# Side-chain swaps in an antibody Fv against ribosomal protein eS6

The target is eS6, a protein of the small ribosomal subunit of *Thermoplasma volcanium*.

Target sequence: MANSLAIIADPKTGKTYKREIPSERMSSLIGRKIGEEVDGVFFDLVGYKMKITGGSSVDGFAMRPDLQTQGKKQILVKYTSGYRGKNGIRKRITARGSIIGSDITQINLKITQYGPTPIEEKKDDQQA

Starting Fv: VH: EVQLVQSGAEVKKPGSSVKVSCKASGGTLSNFGISWVRQAPGQGLEWMGVIITILGTANYAQKFQGRVTITADESTSTAYMELSSLRSEDTAVYYCARRSDDSSALYYWGQGTLVTVSS VL: NFMLTQPHSVSESPGKTVTISCTRSSGNIRGSFVQWYQQRPGSAPTTVIYEDDNRPSGVPDRFSGSIDSSSNSASLTISGLKTEDEADYYCQSSDDYKRVMVFGGGTKLTVL

This is the structural model for those sequences.
């Protein structure tokens, strides 16, 4: 299993931190879902806690918090264009569920509890 | 209407490298994976790897690990596949492909690039 | 990785029905979507079935896909065969653990 990428948002500063998730640590995240809090130790951030807010699959499907499944699933959606009125047309689209699987290459998190050591900024980190 | 346009055919000697380009136009490409698939003469389709352009990293088929490098330049909407240490069995048509917006199937295909490896 | 095994060739007369099988060697066929591609000589592949049993716009309804969990296989069925259906057909699925795609060996369809 290839490495995955964590995008960690700091709501106090507006900064984001990119951290690579080694495959061995990724296996401990499989089965967790959007909304679940995880220990910052997975990212060498002792004392921190973070909430999973989203993610992306290897083929670029964003995880949906409202779909309680692992992997990709076809769902039937009702598409309407604003004020043009209703239509009865339903469309099958592919969506990625909220439960982390091995196909997830990017995991989005936000800090919910801060540890004793400030997060060290790295070259790839960005200000939101 | 996404279109994928690849660089032209190449003739290479054994032991050299080739770099094939795949330029996207007519849609949003940057958030989608670009796969590379090759086909030797008279043979089937063989998946080589994919790059997720927003991550800048690639996943490769085990067979090509160590010989293939897939990259992307988001500013030009172009993906690249470089295959090193070429052998005669690397003679093939090389395709780039992207999924549709709504499904996981490889829907948009480039026209293919013939790479011929001969002495 | 797993393999997808297809018959090397199939043939059938115009107006008849053909079924092309795609058997997954390990892991559950329903664990990932199966796609089907058509390729005519000198052309890039085109999608005829996506995500097990769906047709893209413009693909005739005589093309259908199915999954058989008991044989761990997928099938492409083409009814009312036309000479224009003569092509190579590939199934494709994914290995989510290794994050790779896998193509079947391909099936040459001849319409006699």
């Amino acid at each position: 299993m290839a490495n995955s990428l964590a995008i960690i948002a700091d709501p106090k500063t507006g900064k984001t931190y990119k951290r690579e998730i080694p495959s061995e640590r990724m296996s401990s995240l499989i089965g967790r879902k959007i909304g679940e809090e995880v220990d910052g130790v997975f990212f060498d951030l002792v004392g921190y806690k973070m909430k999973i807010t989203g993610g992306s699959s290897v083929d670029g499907f964003a995880m949906r918090p409202d779909l309680q499944t692992q992997g990709k699933k076809q769902i039937l959606v009702k598409y309407t264009s604003g004020y043009r009125g209703k239509n009865g047309i339903r469309k099958r689209i592919t969506a990625r569920g909220s439960i982390i699987g091995s196909d997830i290459t990017q995991i989005n998190l936000k800090i919910t509890q801060y540890g004793p050591t400030p997060i060290e900024e790295k070259k790839d980190d960005q200000q939101a | 209407e996404v279109q994928l346009v690849q660089s032209g055919a190449e003739v290479k000697k054994p032991g050299s490298s080739v770099k094939v380009s795949c330029k996207a136009s007519g849609g949003t490409l940057s958030n989608f994976g670009i796969s590379w698939v090759r086909q030797a003469p008279g043979q089937g389709l063989e998946w080589m790897g994919v790059i997720i352009t927003i991550l800048g990293t690639a996943n490769y088929a085990q067979k090509f690990q160590g010989r293939v490098t897939i990259t992307a330049d988001e500013s030009t909407s172009t993906a690249y596949m470089e295959l090193s240490s070429l052998r005669s069995e690397d003679t093939a048509v090389y395709y780039c492909a992207r999924r549709s917006d709504d499904s996981s199937a490889l829907y948009y295909w480039g026209q293919g690039t013939l790479v011929t490896v001969s002495s | 990785n797993f393999m997808l095994t297809q018959p090397h060739s199939v043939s059938e007369s115009p107006g008849k029905t053909v079924t092309i099988s795609c058997t997954r060697s390990s892991g559950n066929i329903r664990g990932s979507f199966v796609q089907w591609y058509q390729q005519r000589p000198g052309s890039a592949p085109t999608t005829v079935i996506y995500e097990d049993d769906n047709r893209p716009s413009g693909v005739p309804d005589r093309f259908s896909g199915s999954i058989d969990s008991s044989s761990n296989s997928a099938s492409l069925t083409i009814s009312g065969l036309k000479t224009e259906d003569e092509a190579d057909y590939y199934c494709q699925s994914s290995d989510d653990y290794k994050r790779v795609m896998v193509f079947g060996g391909g099936t040459k369809l001849t319409v006699l």

The site combines a loop running from Val58 to Phe61, strand residues including Lys72, Gln74, Lys91 and Thr94, the stretch from Ser102 to Gln106, and the N-terminal segment. Numbering is sequential along each chain, and antibody residues are marked heavy-chain or light-chain. All structures and changes in binding are computed predictions, with no measurement to confirm them. Each mutant is made from and compared with the running best, initially the starting Fv.

## 1. Heavy-chain Leu55→Tyr / light-chain Phe33→Ala

Heavy-chain Leu55, in CDR-H2, rests against target Gln106, and light-chain Phe33, in CDR-L1, against target Lys72. Predicted affinity increases greatly, and the mutant becomes the running best.

The tyrosine keeps the Gln106 contact. The alanine makes no lasting contact, and target Lys72 now forms a salt bridge with light-chain Asp96. Removing the phenyl ring may free the lysine to pair, while tyrosine may suit the polar glutamine better than leucine does. The contributions cannot be separated.

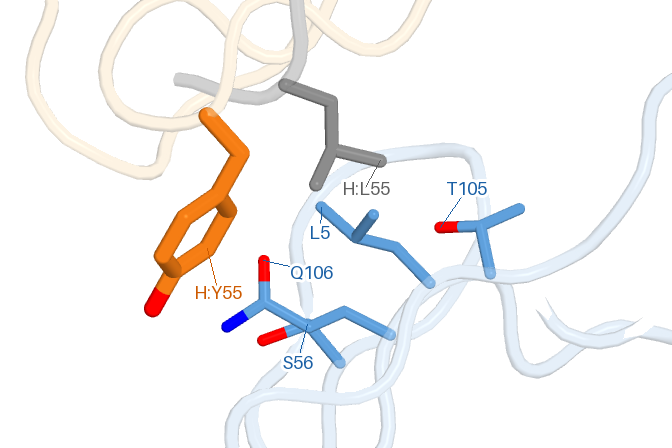
Heavy-chain Leu55→Tyr, with the old side chain in gray, the new one in orange, and target Leu5, Ser56, Thr105 and Gln106 in blue. Here and below, any dashes link polar atoms that lie close in one sampled model; only those that persist from model to model count as bonds in the text.

## 2. Heavy-chain Ile34→Val / Ser103→Gly

Heavy-chain Ile34, in CDR-H1, has no stable target contact, and heavy-chain Ser103, in CDR-H3, only grazes target Phe61 and Thr94. By the model, this mutant is much less likely to bind.

Neither position changes its contacts, but the Fv shifts: CDR-H2 loses packing against target Val58 and Gln106, and the heavy-chain N-terminus meets target Arg84. An indirect effect on loop shape is plausible.

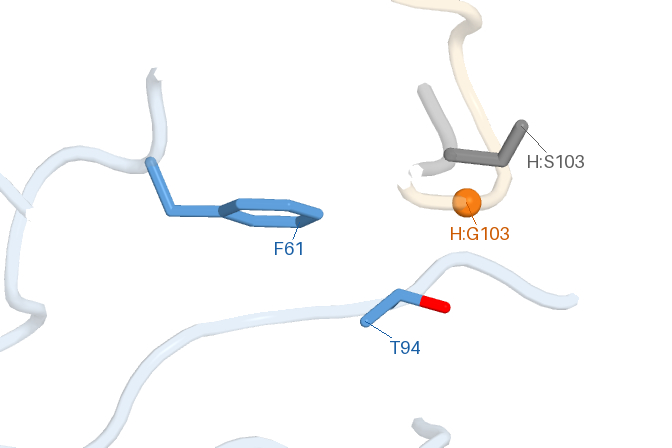
Heavy-chain Ser103→Gly beside target Phe61 and Thr94.

## 3. Heavy-chain Asn31→Thr / Ile52→Tyr

Heavy-chain Asn31, in CDR-H1, brushes target Gly60, while heavy-chain Ile52, in CDR-H2, sits against Val58 and Gly60. Predicted affinity decreases sharply.

The Fv can no longer be placed reliably, so its new contacts are unknown. Tyrosine may be too bulky to lie so close to the target loop, although the threonine could also contribute.

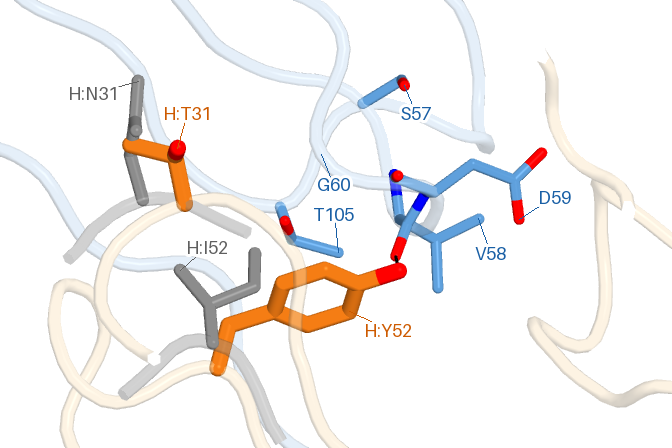
Heavy-chain Asn31→Thr / Ile52→Tyr with target Ser57 to Gly60 and Thr105.

## 4. Light-chain Met101→Lys

Light-chain Met101, in CDR-L3, makes no persistent contact with the target. With this single swap predicted affinity increases, and the lysine is carried forward.

It forms a salt bridge with target Asp59, and the likely benefit is a complementary charge where there was only a neutral side chain. Elsewhere, heavy-chain Thr57 gains packing against target Leu5, while light-chain Asp53 loses a salt bridge to target Arg92.

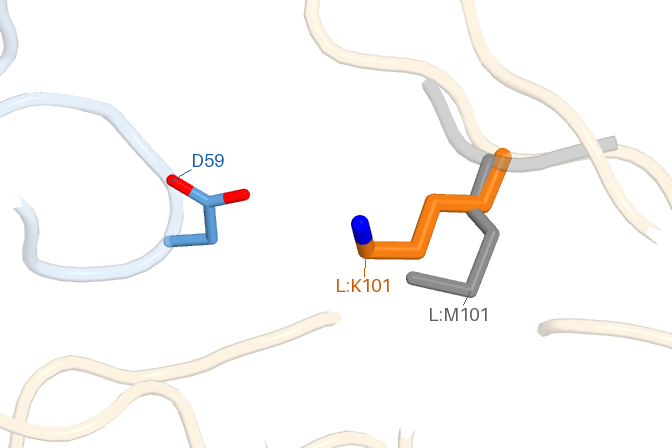
Light-chain Met101→Lys with target Asp59.

## 5. Heavy-chain Ser103→Gly / light-chain Ser94→Asp

Heavy-chain Ser103 lightly touches target Phe61 and Thr94, and light-chain Ser94, in CDR-L3, has no regular target partner. The result is a large decrease in predicted affinity.

The glycine remains a marginal contact. The aspartate pairs with target Lys72 but also lies near Asp59, where repulsion may offset that gain. Heavy-chain Arg99 loses its hydrogen bond to the target Gly60 backbone. Either swap could be responsible.

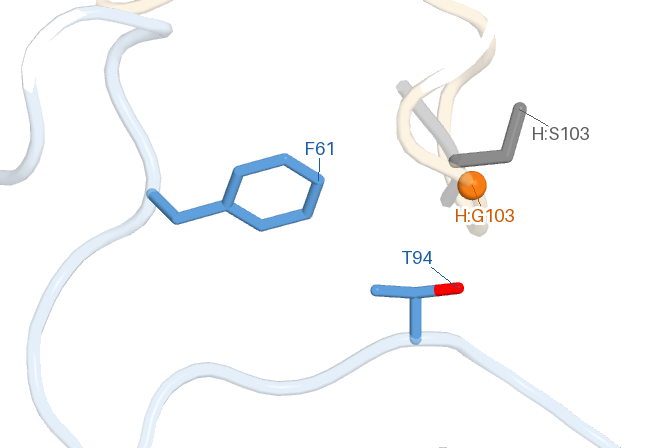
Target Phe61 and Thr94 alongside heavy-chain Ser103→Gly.

## 6. Heavy-chain Ser103→Gly

Here heavy-chain Ser103, at the fringe of target Phe61 and Thr94, is replaced alone. Predicted affinity decreases steeply.

The local contacts are unchanged, yet heavy-chain Gly33 loses its backbone hydrogen bond with target Asp59, and heavy-chain Asn59 leaves target Val58. Glycine permits many more backbone conformations and may loosen CDR-H3. This swap could by itself account for the losses in mutants 2 and 5.

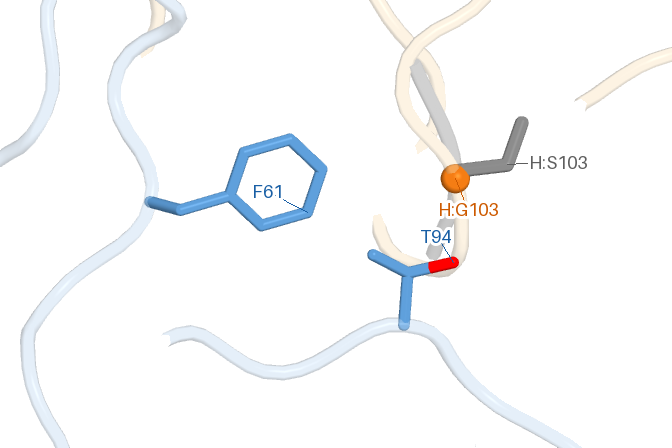
The single swap heavy-chain Ser103→Gly, with target Phe61 and Thr94.

## 7. Heavy-chain Asn59→Met / light-chain Glu51→Tyr

Heavy-chain Asn59, in CDR-H2, contacts target Val58. Light-chain Glu51, in CDR-L2, lies against target Gln74 and hydrogen-bonds to Thr94. The model finds the mutant less likely to bind.

The methionine reaches both Val58 and Thr105 of the target, while the tyrosine stays on Gln74 without bonding to Thr94. The backbone bond between heavy-chain Gly33 and target Asp59 also disappears. These losses may outweigh the added packing and the hydrogen bonds gained elsewhere.

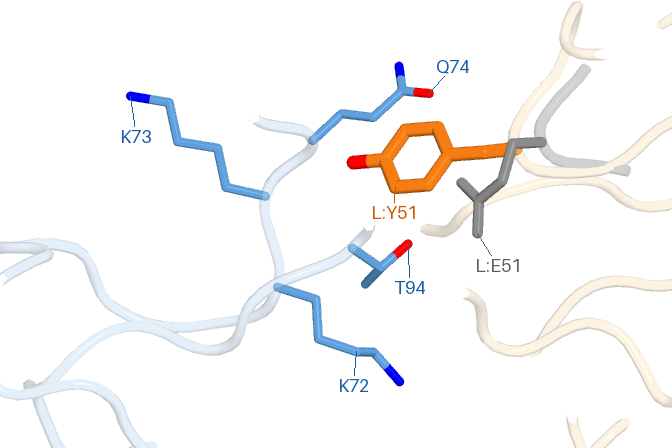
Light-chain Glu51→Tyr with target Lys72, Lys73, Gln74 and Thr94.

## 8. Heavy-chain Ser103→Trp / light-chain Tyr97→Asn

Heavy-chain Ser103 skims target Phe61 and Thr94. Light-chain Tyr97, in CDR-L3, hydrogen-bonds to the backbone of target Gln70 and, through its own backbone, to Ser102. Predicted affinity decreases slightly.

The asparagine touches Ser102 but keeps neither bond, which may explain the decline. The tryptophan makes only glancing contacts, now also with target Lys91 and Arg92. Bulk appears better tolerated here than glycine, consistent with a need for backbone restraint.

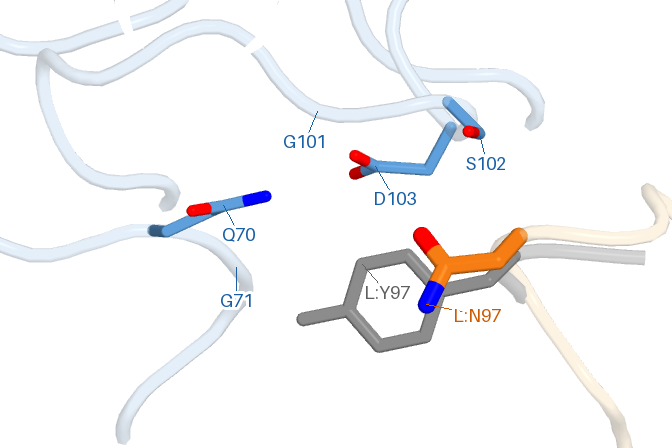
Light-chain Tyr97→Asn with target Gln70, Gly71 and Gly101 to Asp103.

## 9. Heavy-chain Tyr55→Leu / light-chain Asn28→Asp

In the running best, heavy-chain Tyr55 both leans on and hydrogen-bonds to target Gln106. Light-chain Asn28, in CDR-L1, has no consistent target contact. Binding becomes far less likely, by the model.

The restored leucine scarcely reaches target Ser56 and Gln106, and the aspartate finds no partner. Together with mutant 1, this suggests that the tyrosine's reach and hydroxyl matter, although an effect of the added charge cannot be excluded.

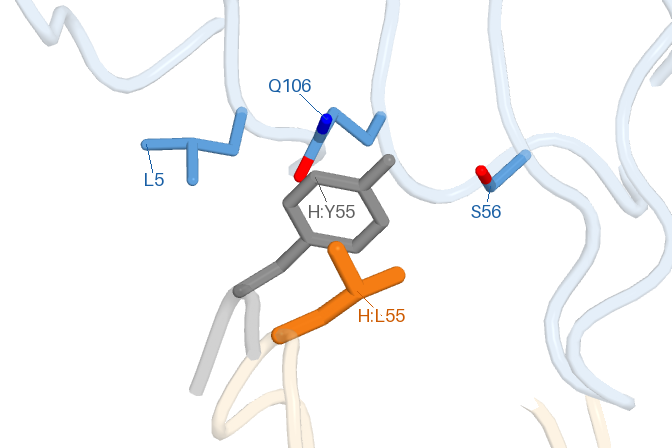
Heavy-chain Tyr55→Leu with target Leu5, Ser56 and Gln106.

## 10. Heavy-chain Thr57→Ile / Arg99→Tyr

Heavy-chain Thr57, in CDR-H2, touches target Leu5. Heavy-chain Arg99, in CDR-H3, lies along target Asp59 and Phe61 and hydrogen-bonds to the backbone of Asp59 and Gly60. Predicted affinity decreases greatly.

No dependable model of the complex emerges. Arginine can donate hydrogen bonds to neighboring carbonyls in a way tyrosine cannot, so its loss is the likelier cause, though it is not tested alone.

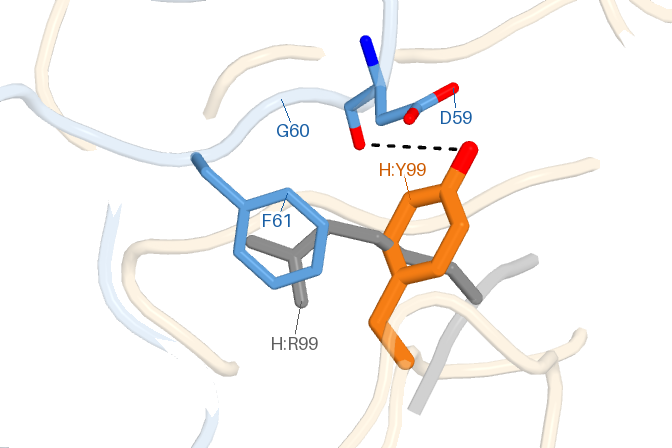
Heavy-chain Arg99→Tyr with target Asp59, Gly60 and Phe61.

## 11. Heavy-chain Asp102→Trp / light-chain Lys101→Asn

Heavy-chain Asp102, in CDR-H3, forms a salt bridge with target Lys91, contacts Ile93 and pairs backbone to backbone with Thr94. Light-chain Lys101 bridges to target Asp59. The modelled mutant is much less likely to bind.

The tryptophan keeps the backbone pairing and lies against Lys91 and Ile93, while the asparagine holds no contact. Both salt bridges vanish, as does that between light-chain Asp96 and target Lys72. Aromatic packing apparently does not make up for the lost charge pairing.

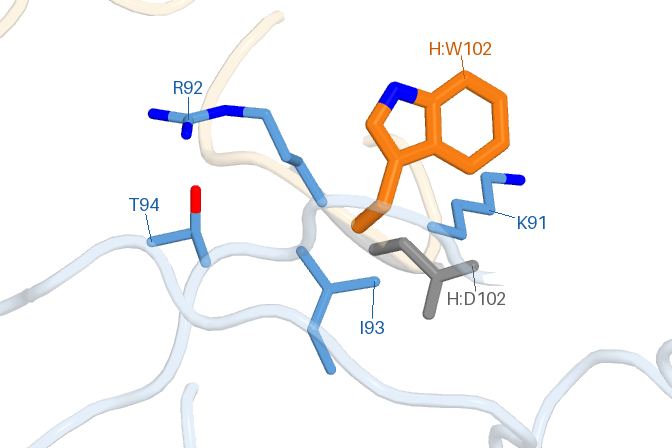
Heavy-chain Asp102→Trp with target Lys91 to Thr94.

## 12. Heavy-chain Tyr55→Asn / light-chain Arg99→Phe

Heavy-chain Tyr55 engages target Gln106. Light-chain Arg99, in CDR-L3, hydrogen-bonds to target Ser4 and the backbone of Asn3, Ser102 and Ile104, and nestles against Ala2, Val58 and Thr105. A large decrease in predicted affinity follows.

The Fv settles in a different position, with the asparagine bonded to target Thr105 and the phenylalanine against Met1, Val58 and Asp103. A phenyl ring cannot reproduce the arginine's hydrogen bonds, which probably removes an anchor. Losing the tyrosine may add to the cost.

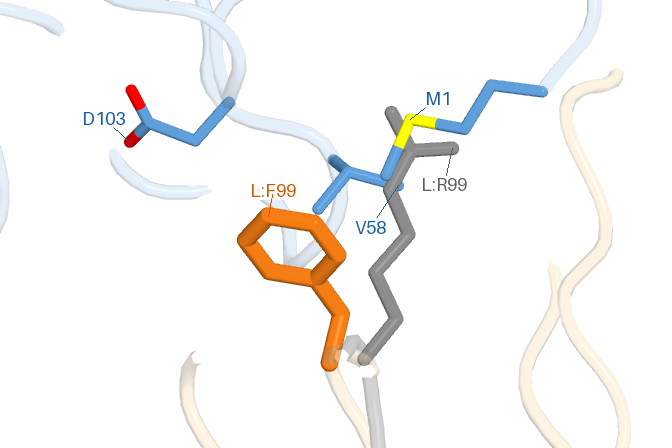
Light-chain Arg99→Phe with target Met1, Val58 and Asp103, the old Fv superimposed on the new pose.

## 13. Heavy-chain Asp102→Ser / light-chain Arg99→Lys

Heavy-chain Asp102 pairs with target Lys91, and light-chain Arg99 links the target's N-terminal segment to its Ser102–Ile104 loop. Predicted affinity decreases sharply.

The placement is too uncertain for contacts to be assigned. Serine lacks the charge for a salt bridge, and lysine keeps arginine's charge without its flat array of hydrogen-bond donors. Either deficit, or both, may be responsible.

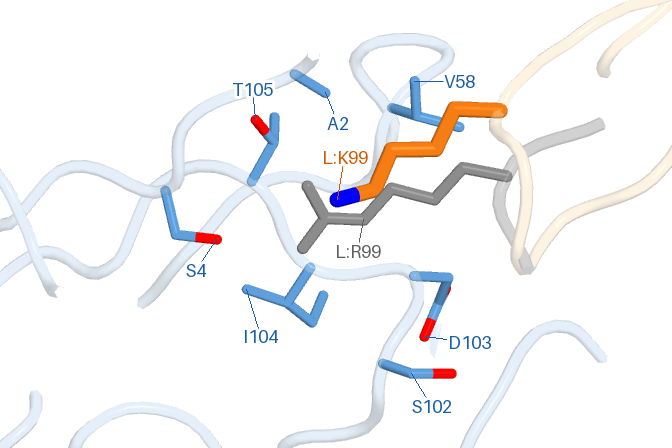
Light-chain Arg99→Lys with target Ala2, Ser4, Val58 and Ser102 to Thr105.

## 14. Heavy-chain Ser30→Gly / Ile34→Val

Neither of these CDR-H1 residues maintains contact with the target. Predicted affinity increases slightly, and both swaps are kept.

The new residues make no stable contact either, so the contacts do not explain the gain. The valine's presence here further suggests that heavy-chain Ser103→Gly is the main liability in mutant 2.

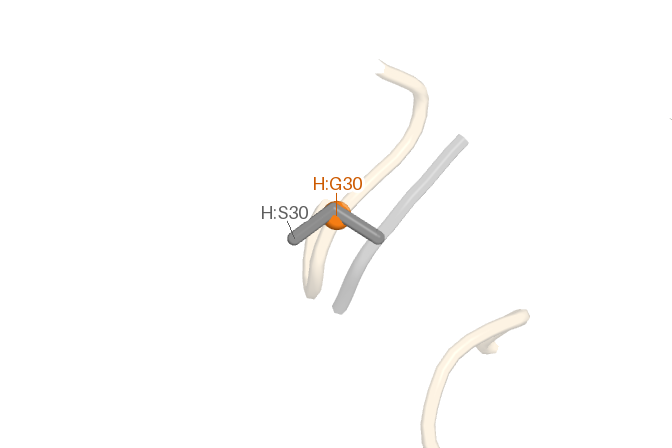
Heavy-chain Ser30→Gly, with no target residue near enough to be drawn.

## Final design and site preferences

Mutant 14 is the best design overall. It carries heavy-chain Ser30→Gly / Ile34→Val / Leu55→Tyr and light-chain Phe33→Ala / Met101→Lys. Its interface is modelled with confidence, and its predicted affinity is far above that of the starting Fv.

Final Fv: VH: EVQLVQSGAEVKKPGSSVKVSCKASGGTLGNFGVSWVRQAPGQGLEWMGVIITIYGTANYAQKFQGRVTITADESTSTAYMELSSLRSEDTAVYYCARRSDDSSALYYWGQGTLVTVSS VL: NFMLTQPHSVSESPGKTVTISCTRSSGNIRGSAVQWYQQRPGSAPTTVIYEDDNRPSGVPDRFSGSIDSSSNSASLTISGLKTEDEADYYCQSSDDYKRVKVFGGGTKLTVL

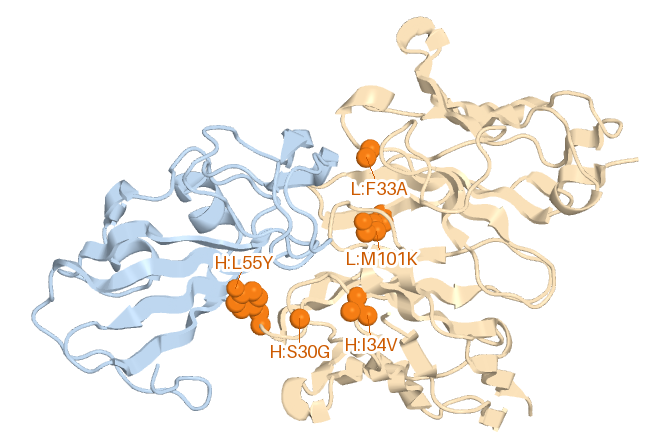
The final complex, with the target in pale blue, the Fv in pale orange and side chains that differ from the start as orange spheres.

The predictions favor a binder that hydrogen-bonds to the target's exposed backbone and matches its charges. Arginines at heavy-chain 99 and light-chain 99 appear to anchor the target loops around Asp59 and Ser102, respectively. Lysine at light-chain 101 complements target Asp59, while aspartates at heavy-chain 102 and light-chain 96 meet target Lys91 and Lys72. Around this core, the preferred design has tyrosine at heavy-chain 55 against target Gln106, a compact aliphatic residue at heavy-chain 52, a small one at light-chain 33, and hydrogen-bonding glutamate and tyrosine at light-chain 51 and 97.

The predictions disfavor glycine at heavy-chain 103, extra bulk at heavy-chain 52, replacing either arginine, and trading polar bonds for aromatic packing. Only the benefit of light-chain Lys101 and the cost of heavy-chain Gly103 rest on single swaps; the other preferences are inferred from paired swaps and modelled contacts.